The binder covers a mixed surface on peptide methionine sulfoxide reductase MsrA: a loop of small residues set between charges, a nonpolar patch of proline and methionine, and helices bearing aromatic and charged side chains.

Target sequence: MKKIMFLSLLATTFGFAQKKALPSSPSRLDTIVLAGGCYWCVEAVYENLMGVEKVVSGFAGGTVKNPSYEAVSSGDTGAAEVVQITFDPAVTNLNEIFKVFFTVHDPTTLNRQGADVGTQYRSAIFYKNEGQKKAGQQIIQALTKAKAYNSPIVTTLEPLTGFYKAKESHQNYYEKNSNQPYCQMVIQPKLEKFEKVFKSRLKSKN

The starting design, a helical minibinder of 70 residues: NEEEEILRILAELISLLRKLARGESDMTVEALRDEIAKYSRAAKGSKSEKIRAAYEEVVELYEEILRKKQ

Predicted complex (target, then binder):
């Protein structure tokens, strides 16, 4: 609880570069793949971030191509639950996306997020190029130096070797199922924290 | 302290599920089956007897809710 409040203050001290949105073209969009526990939680957050055009829940890491949810849930494939975030660099940027990431999940619990235990629930950044790797290294180093958490950050930086979309019923899960116990107990508090800390960066509901 | 955090979270979920099981649920059959599969695997993979038992209780409660819809 105190570490979450401390991280909120750090997010405000880093400041936000306000970008005025220009009409984006598809050729200017970029992607990043992130693992922050159950992908339903991470998907719900990023669907509401200004500059994010698309969020797709799926799997990355591990040795199995196109794994089923059941296979990943075993914890034996090495795959993580992830989201692929497609964003407009004219409106947001990787540093802002990483600030959201480290605010809304606990990056200090090895192979776990709350009561979700297993390598599939690990904290990870899946980079596709050196720029993404360096940006991830830099924010982890900054948060560590600032003592943003009471325990070491265990987030891994992993090369993106493939992304596999999860089944359609797992897409937009919070929107479809918001009154379920998991959504109420686990997702809603994370979404409320996101909306509070990043109020100026939320998408218009219309 | 990890075990204590997991057990606390699961106790809260169990409390919510007990209330839901006494009434009618708006959860779809597919969502119930997904939750059952998730926590069944968590139980099988847990090395703590207390945590495993808590996951199993979550499964039992979701299965009760599913039976009422079928």
């Amino acid at each position: 609880m105190k570490k979450i409040m401390f991280l909120s203050l750090l997010a405000t001290t880093f400041g936000f570069a306000q970008k005025k949105a220009l009409p984006s073209s598809p050729s200017r969009l970029d992607t990043i793949v992130l693992a922050g526990g159950c992908y339903w939680c991470v998907e719900a957050v990023y669907e509401n971030l200004m500059g994010v055009e698309k969020v797709v829940s799926g799997f990355a890491g591990g040795t199995v191509k196109n794994p089923s949810y059941e296979a990943v849930s075993s914890g034996d494939t090495g795959a993580a639950e992830v989201v692929q975030i497609t964003f407009d660099p004219a409106v947001t940027n990787l540093n802002e996306i990483f600030k959201v990431f480290f605010t809304v999940h606990d990056p200090t619990t090895l192979n776990r997020q709350g009561a979700d235990v297993g390598t599939q629930y690990r904290s990870a950044i899946f980079y596709k190029n050196e720029g993404q790797k360096k940006a991830g290294q830099q924010i982890i180093q900054a948060l560590t130096k600032a003592k943003a958490y009471n325990s070491p950050i265990v987030t891994t930086l992993e090369p993106l070797t493939g992304f596999y979309k999860a089944k359609e019923s797992h897409q937009n899960y919070y929107e479809k199922n918001s009154n379920q116990p998991y959504c109420q107990m686990v997702i809603q508090p994370k979404l409320e924290k996101f909306e509070k800390v990043f109020k100026s960066r939320l998408k218009s509901k219309n | 302290n990890e075990e204590e955090e997991i057990l606390r979270i699961l106790a809260e979920l169990i409390s919510l599920l007990r209330k839901l099981a006494r009434g009618e649920s708006d959860m779809t059959v597919e969502a119930l089956r997904d939750e059952i599969a998730k926590y069944s695997r968590a139980a099988k993979g847990s090395k703590s007897e207390k945590i495993r038992a808590a996951y199993e209780e979550v499964v039992e409660l979701y299965e009760e809710i599913l039976r009422k819809k079928q």

All structures and outcomes here are computed, and none has been measured in an experiment. Edits always refer to binder residues, and the starting design is the first running best.

Problem: On helix 1, binder E5 forms a salt bridge with target R112. What does E5W do?

Solution: Predicted binding is greatly reduced, and the binder cannot be placed reliably. Trading a complementary charge for a bulky ring is the likely cause.

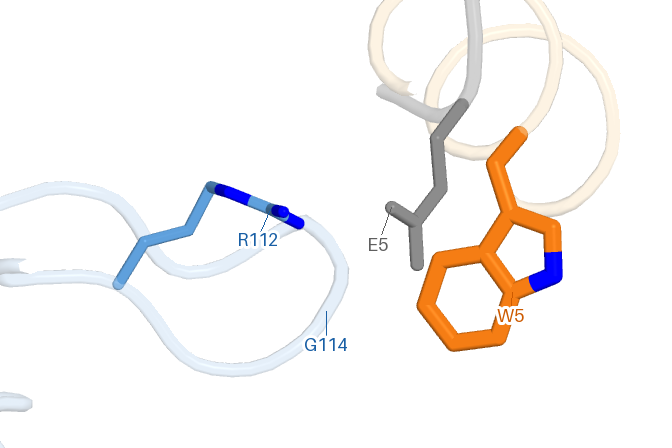
E5W near target R112 and G114, with the old side chain gray, the new one orange and target residues blue. These views use one predicted model apiece and draw its polar contacts as dashes; the discussion ignores those that don't recur across predictions.

Problem: A31, on helix 2, only grazes target Y173 and Q180. How does A31D fare?

Solution: Predicted affinity is higher, and this variant becomes the running best. D31 rests against Y173, so its extra reach probably helps.

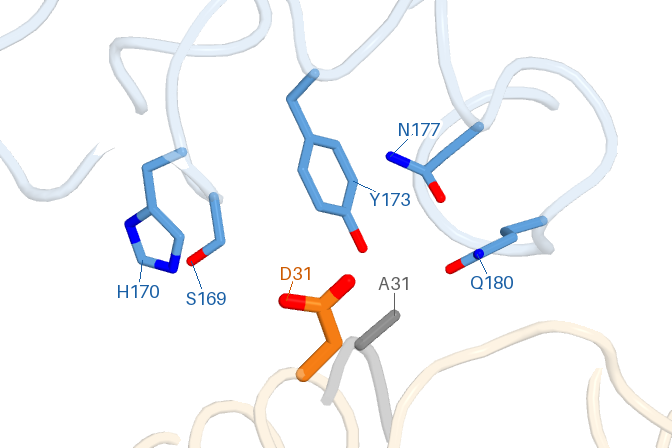
A31D with target Y173, N177 and Q180.

Problem: D34, on helix 2, pairs with target K167, hydrogen-bonds to H170 and touches Y69, but lies near the like charge of E70. What follows from D34H?

Solution: The modelled interaction gets much weaker. H34 meets target W40 and hydrogen-bonds to Y69, but the K167 and H170 links vanish, and binder E35 leaves W40. These losses apparently outweigh any relief from repulsion.

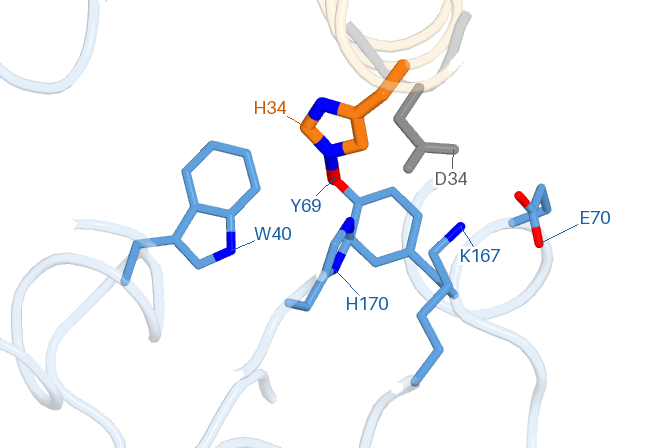
D34H among target W40, Y69, E70, K167 and H170.

Problem: Binder D31 lies against target Y173. What happens with D31S?

Solution: The variant scores far below the running best. Serine only brushes target Y173 and N177, and seems too short to settle against the ring.

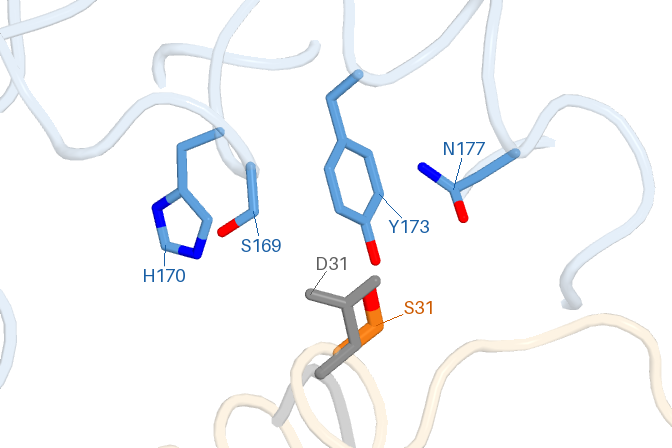
D31S beside target Y173 and N177.

Problem: Y39, on helix 2, makes faint contact with target D116 and Y182. Does Y39N matter?

Solution: Predicted affinity is far lower, with no dependable bound arrangement. Such light contacts do not explain this, though the ring may support the binder's own fold.

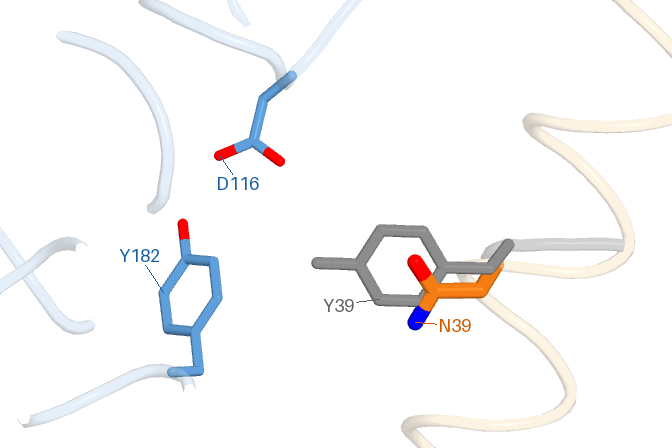
Y39N near target D116 and Y182.

Problem: A42, on helix 2, has no lasting contact with the target. What comes of A42M?

Solution: Predicted binding is improved, and A42M joins A31D in the running best. The long, flexible methionine reaches target D116 and V117, probably filling space beside the loop.

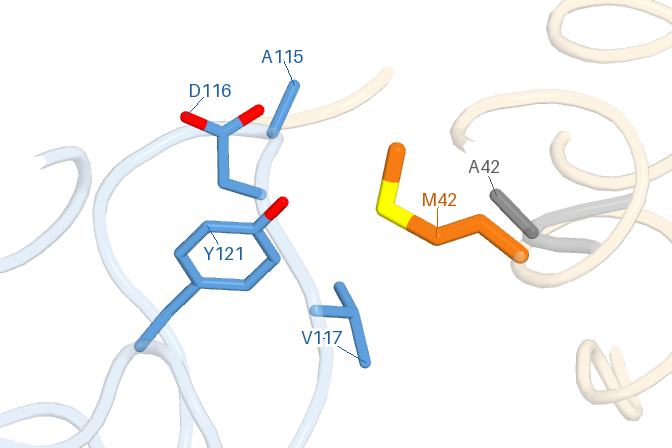
A42M with target D116, V117 and Y121.

Problem: Binder E5 pairs with target R112 near the acidic D106, while E30, on helix 2, pairs with target K167 and hydrogen-bonds to S169. How does E5D/E30H compare?

Solution: It scores far below the running best. D5 scarcely reaches R112, while H30 hydrogen-bonds to K167 and lets go of S169. Binder R41 gains a hydrogen bond to the backbone of target S73. The lost salt bridges likely dominate, but their effects cannot be separated.

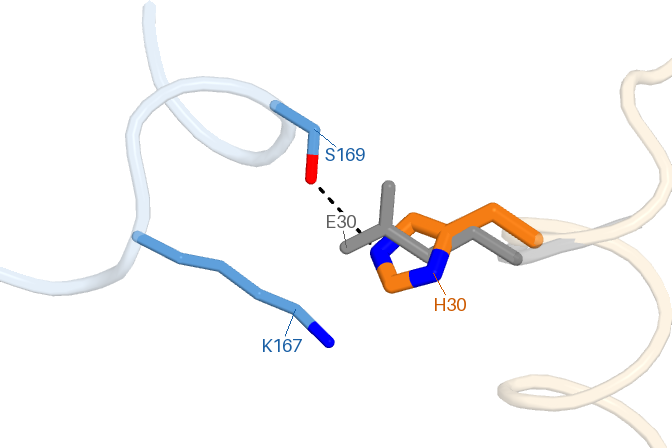
E30H beside target K167 and S169.

Problem: On helix 1, E5 pairs with target R112, and L16 sits against target P181 and M185. What is the effect of E5H/L16F?

Solution: Predicted binding is sharply reduced, and no reliable complex emerges. Lost charge, crowding by phenylalanine or both could be responsible.

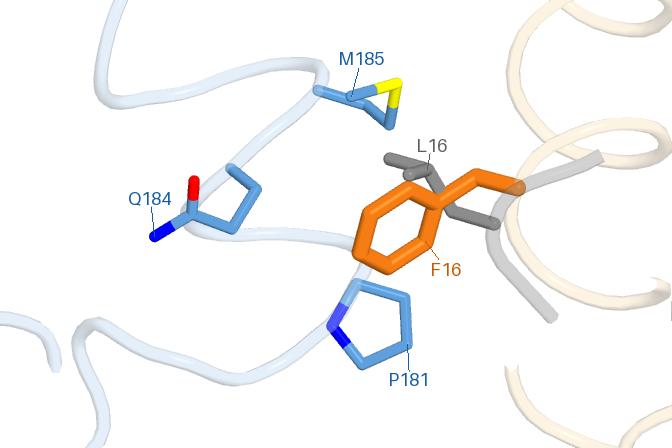
L16F near target P181, Q184 and M185.

Problem: Also on helix 1, E12 touches target M185 and L20 touches target P181. What does E12M/L20A do?

Solution: Predicted binding is essentially unchanged, and neither edit is kept. M12 still meets M185, while A20 nearly loses P181. Both positions appear tolerant, unless opposing effects cancel.

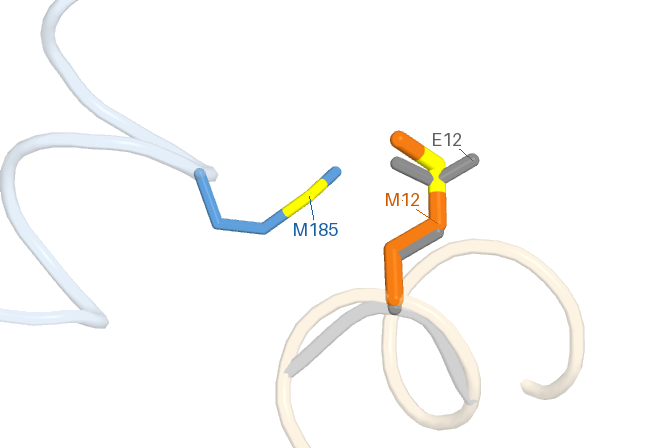
E12M beside target M185.

Problem: E2, on helix 1, forms a salt bridge with target R112, as K38, on helix 2, does with target D116. How does E2L/K38I fare?

Solution: The modelled interaction gets far weaker, and the binder's placement becomes uncertain. Nonpolar side chains cannot replace these charge pairs, a plausible cause, although neither edit is tested alone.

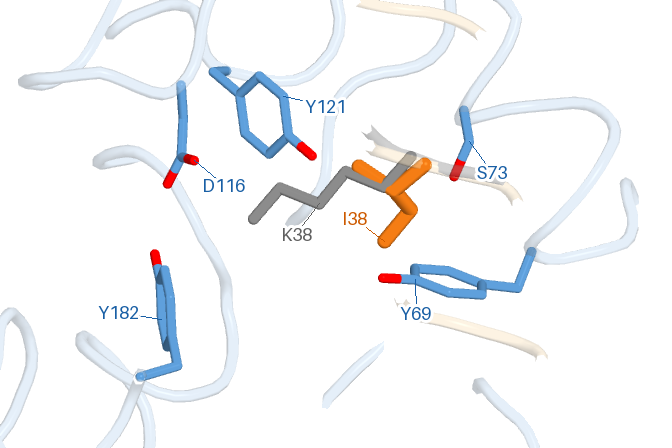
K38I among target Y69, D116, Y121 and Y182.

Problem: A37 and G45, both on helix 2, make no consistent target contact. What follows from A37I/G45N?

Solution: Predicted affinity is higher, and both edits enter the running best. I37 leans on target E70 and N45 hydrogen-bonds to the backbone of target S74, though binder D31 loses a hydrogen bond to target Y173. The broader interface probably explains the gain, which belongs to the pair.

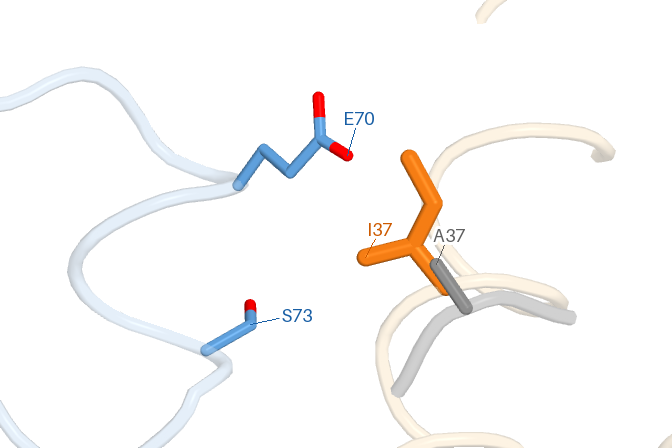
A37I near target E70 and S73.

Problem: Binder E2 both lies along target R112 and pairs with its charge. What happens with E2T?

Solution: The variant scores about level with the running best and is not kept. Threonine retains the contact without the salt bridge, suggesting that this charge is dispensable.

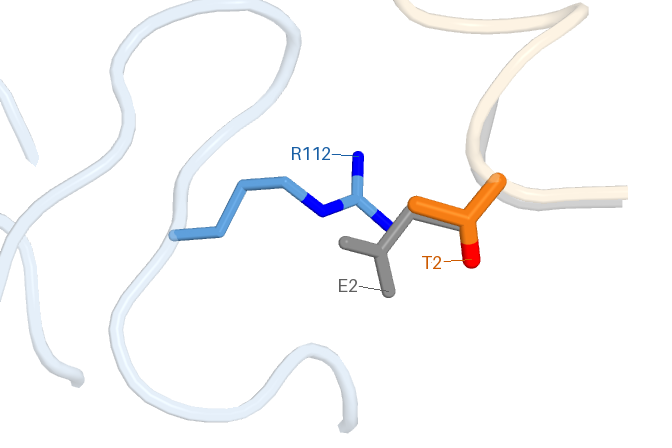
E2T beside target R112.

Problem: Binder D31 still rests on target Y173. How does D31N compare?

Solution: Predicted affinity is about the same, so D31 stays. Asparagine keeps the Y173 contact and hydrogen-bonds to target N177. Since alanine and serine both do worse than aspartate, size seems to matter more here than charge.

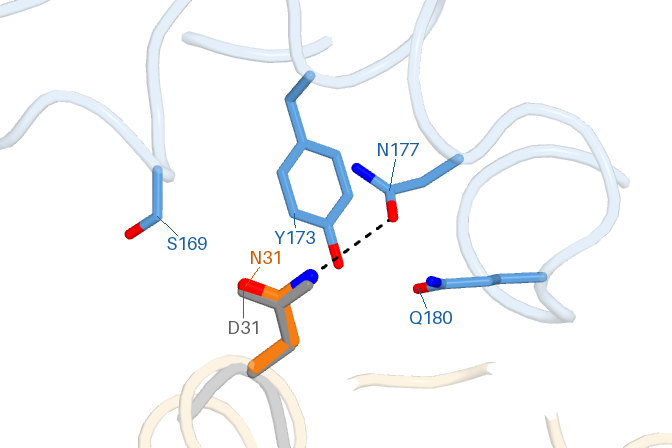
D31N with target Y173 and N177.

Problem: Binder E12 touches target M185, and Y55, on helix 3, hydrogen-bonds to the backbone of target A115. What does E12N/Y55R bring?

Solution: Predicted binding is reduced. Both contacts survive and R55 also meets target V117, but binder N45 loses its bond to target S74. That loss, or asparagine's poor fit in helices, may contribute, though neither edit can be singled out.

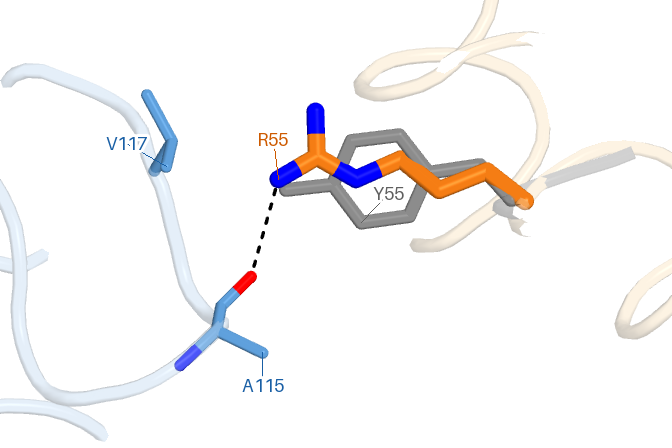
Y55R near target A115 and V117.

Problem: Binder L16 covers target P181 and M185, and binder I37 touches target E70. What comes of L16M/I37R?

Solution: The modelled interaction gets weaker. M16 adds target Q184, R37 forms a salt bridge with E70, and binder D31 regains its hydrogen bond to target Y173. However, binder R41 and N45 lose contacts with target S73 and S74 respectively, which may cost more.

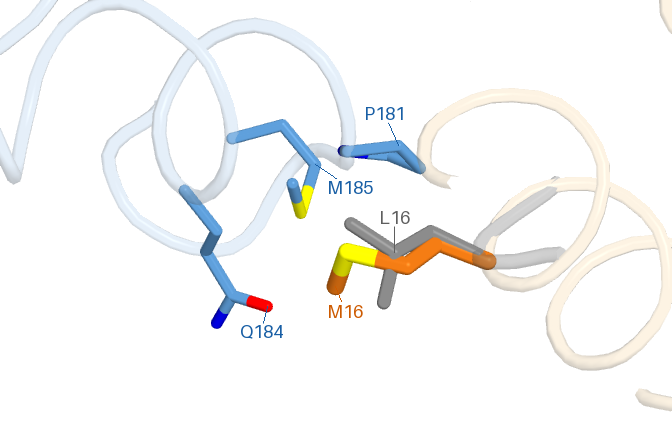
L16M with target P181, Q184 and M185.

Problem: I9, on helix 1, sits against target G114, A115 and M185. Does I9L make a difference?

Solution: Predicted binding is effectively unchanged, and I9 stays. Leucine holds G114 and A115 while binder L13 picks up M185, so the nonpolar face seems able to redistribute its contacts.

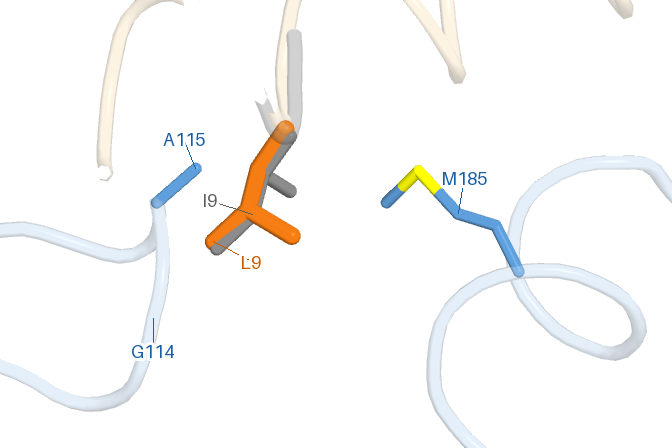
I9L among target G114, A115 and M185.

Problem: M27, in a binder loop, touches target Q180, and binder M42 spans target D116 and V117. How does M27E/M42L fare?

Solution: Predicted affinity is much lower. E27 still meets Q180, but L42 reaches only V117. Leucine's shorter reach may be the cause, although the new charge at position 27 could also matter.

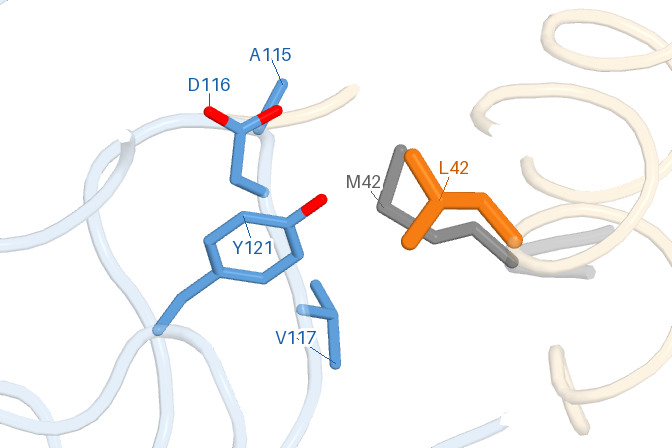
M42L near target D116, V117 and Y121.

The best design overall carries A31D/A37I/A42M/G45N, and its predicted affinity is far higher than that of the start, with a confidently modelled interface.

Final sequence: NEEEEILRILAELISLLRKLARGESDMTVEDLRDEIIKYSRMAKNSKSEKIRAAYEEVVELYEEILRKKQ

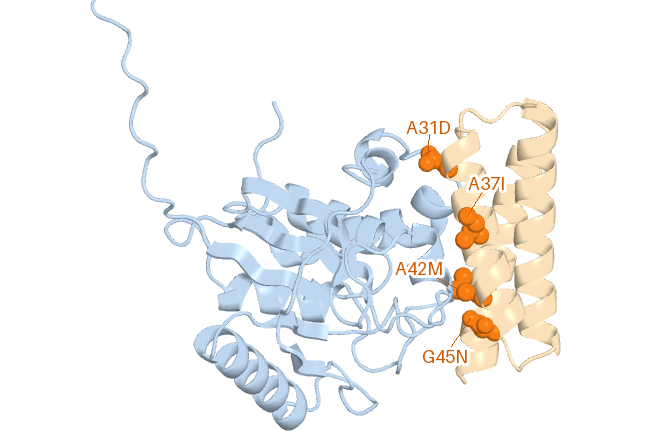
The final complex, with the target pale blue, the binder pale orange and side chains that differ from the start as orange spheres.

Against this target, the predictions favor complementary charges: binder E5 facing target R112, binder E30 and D34 facing target K167, and binder K38 facing target D116. Single edits support this at positions 5 and 34, while the evidence at 30 and 38 comes from paired edits. Helix 1 supplies aliphatic side chains, with I6, I9 and L10 over target A115, and L13, L16 and L17 over target P181. Binder Y55 adds a hydrogen bond to the loop's backbone.

Along helix 2, the predictions favor side chains that reach the target: aspartate or asparagine at 31, methionine at 42, and isoleucine at 37 together with asparagine at 45. They tolerate E2T, I9L and E12M/L20A. They disfavor replacing E5 or D34 with ring-bearing residues, shrinking position 31, and swapping Y39 for a small polar residue, even though it hardly meets the target.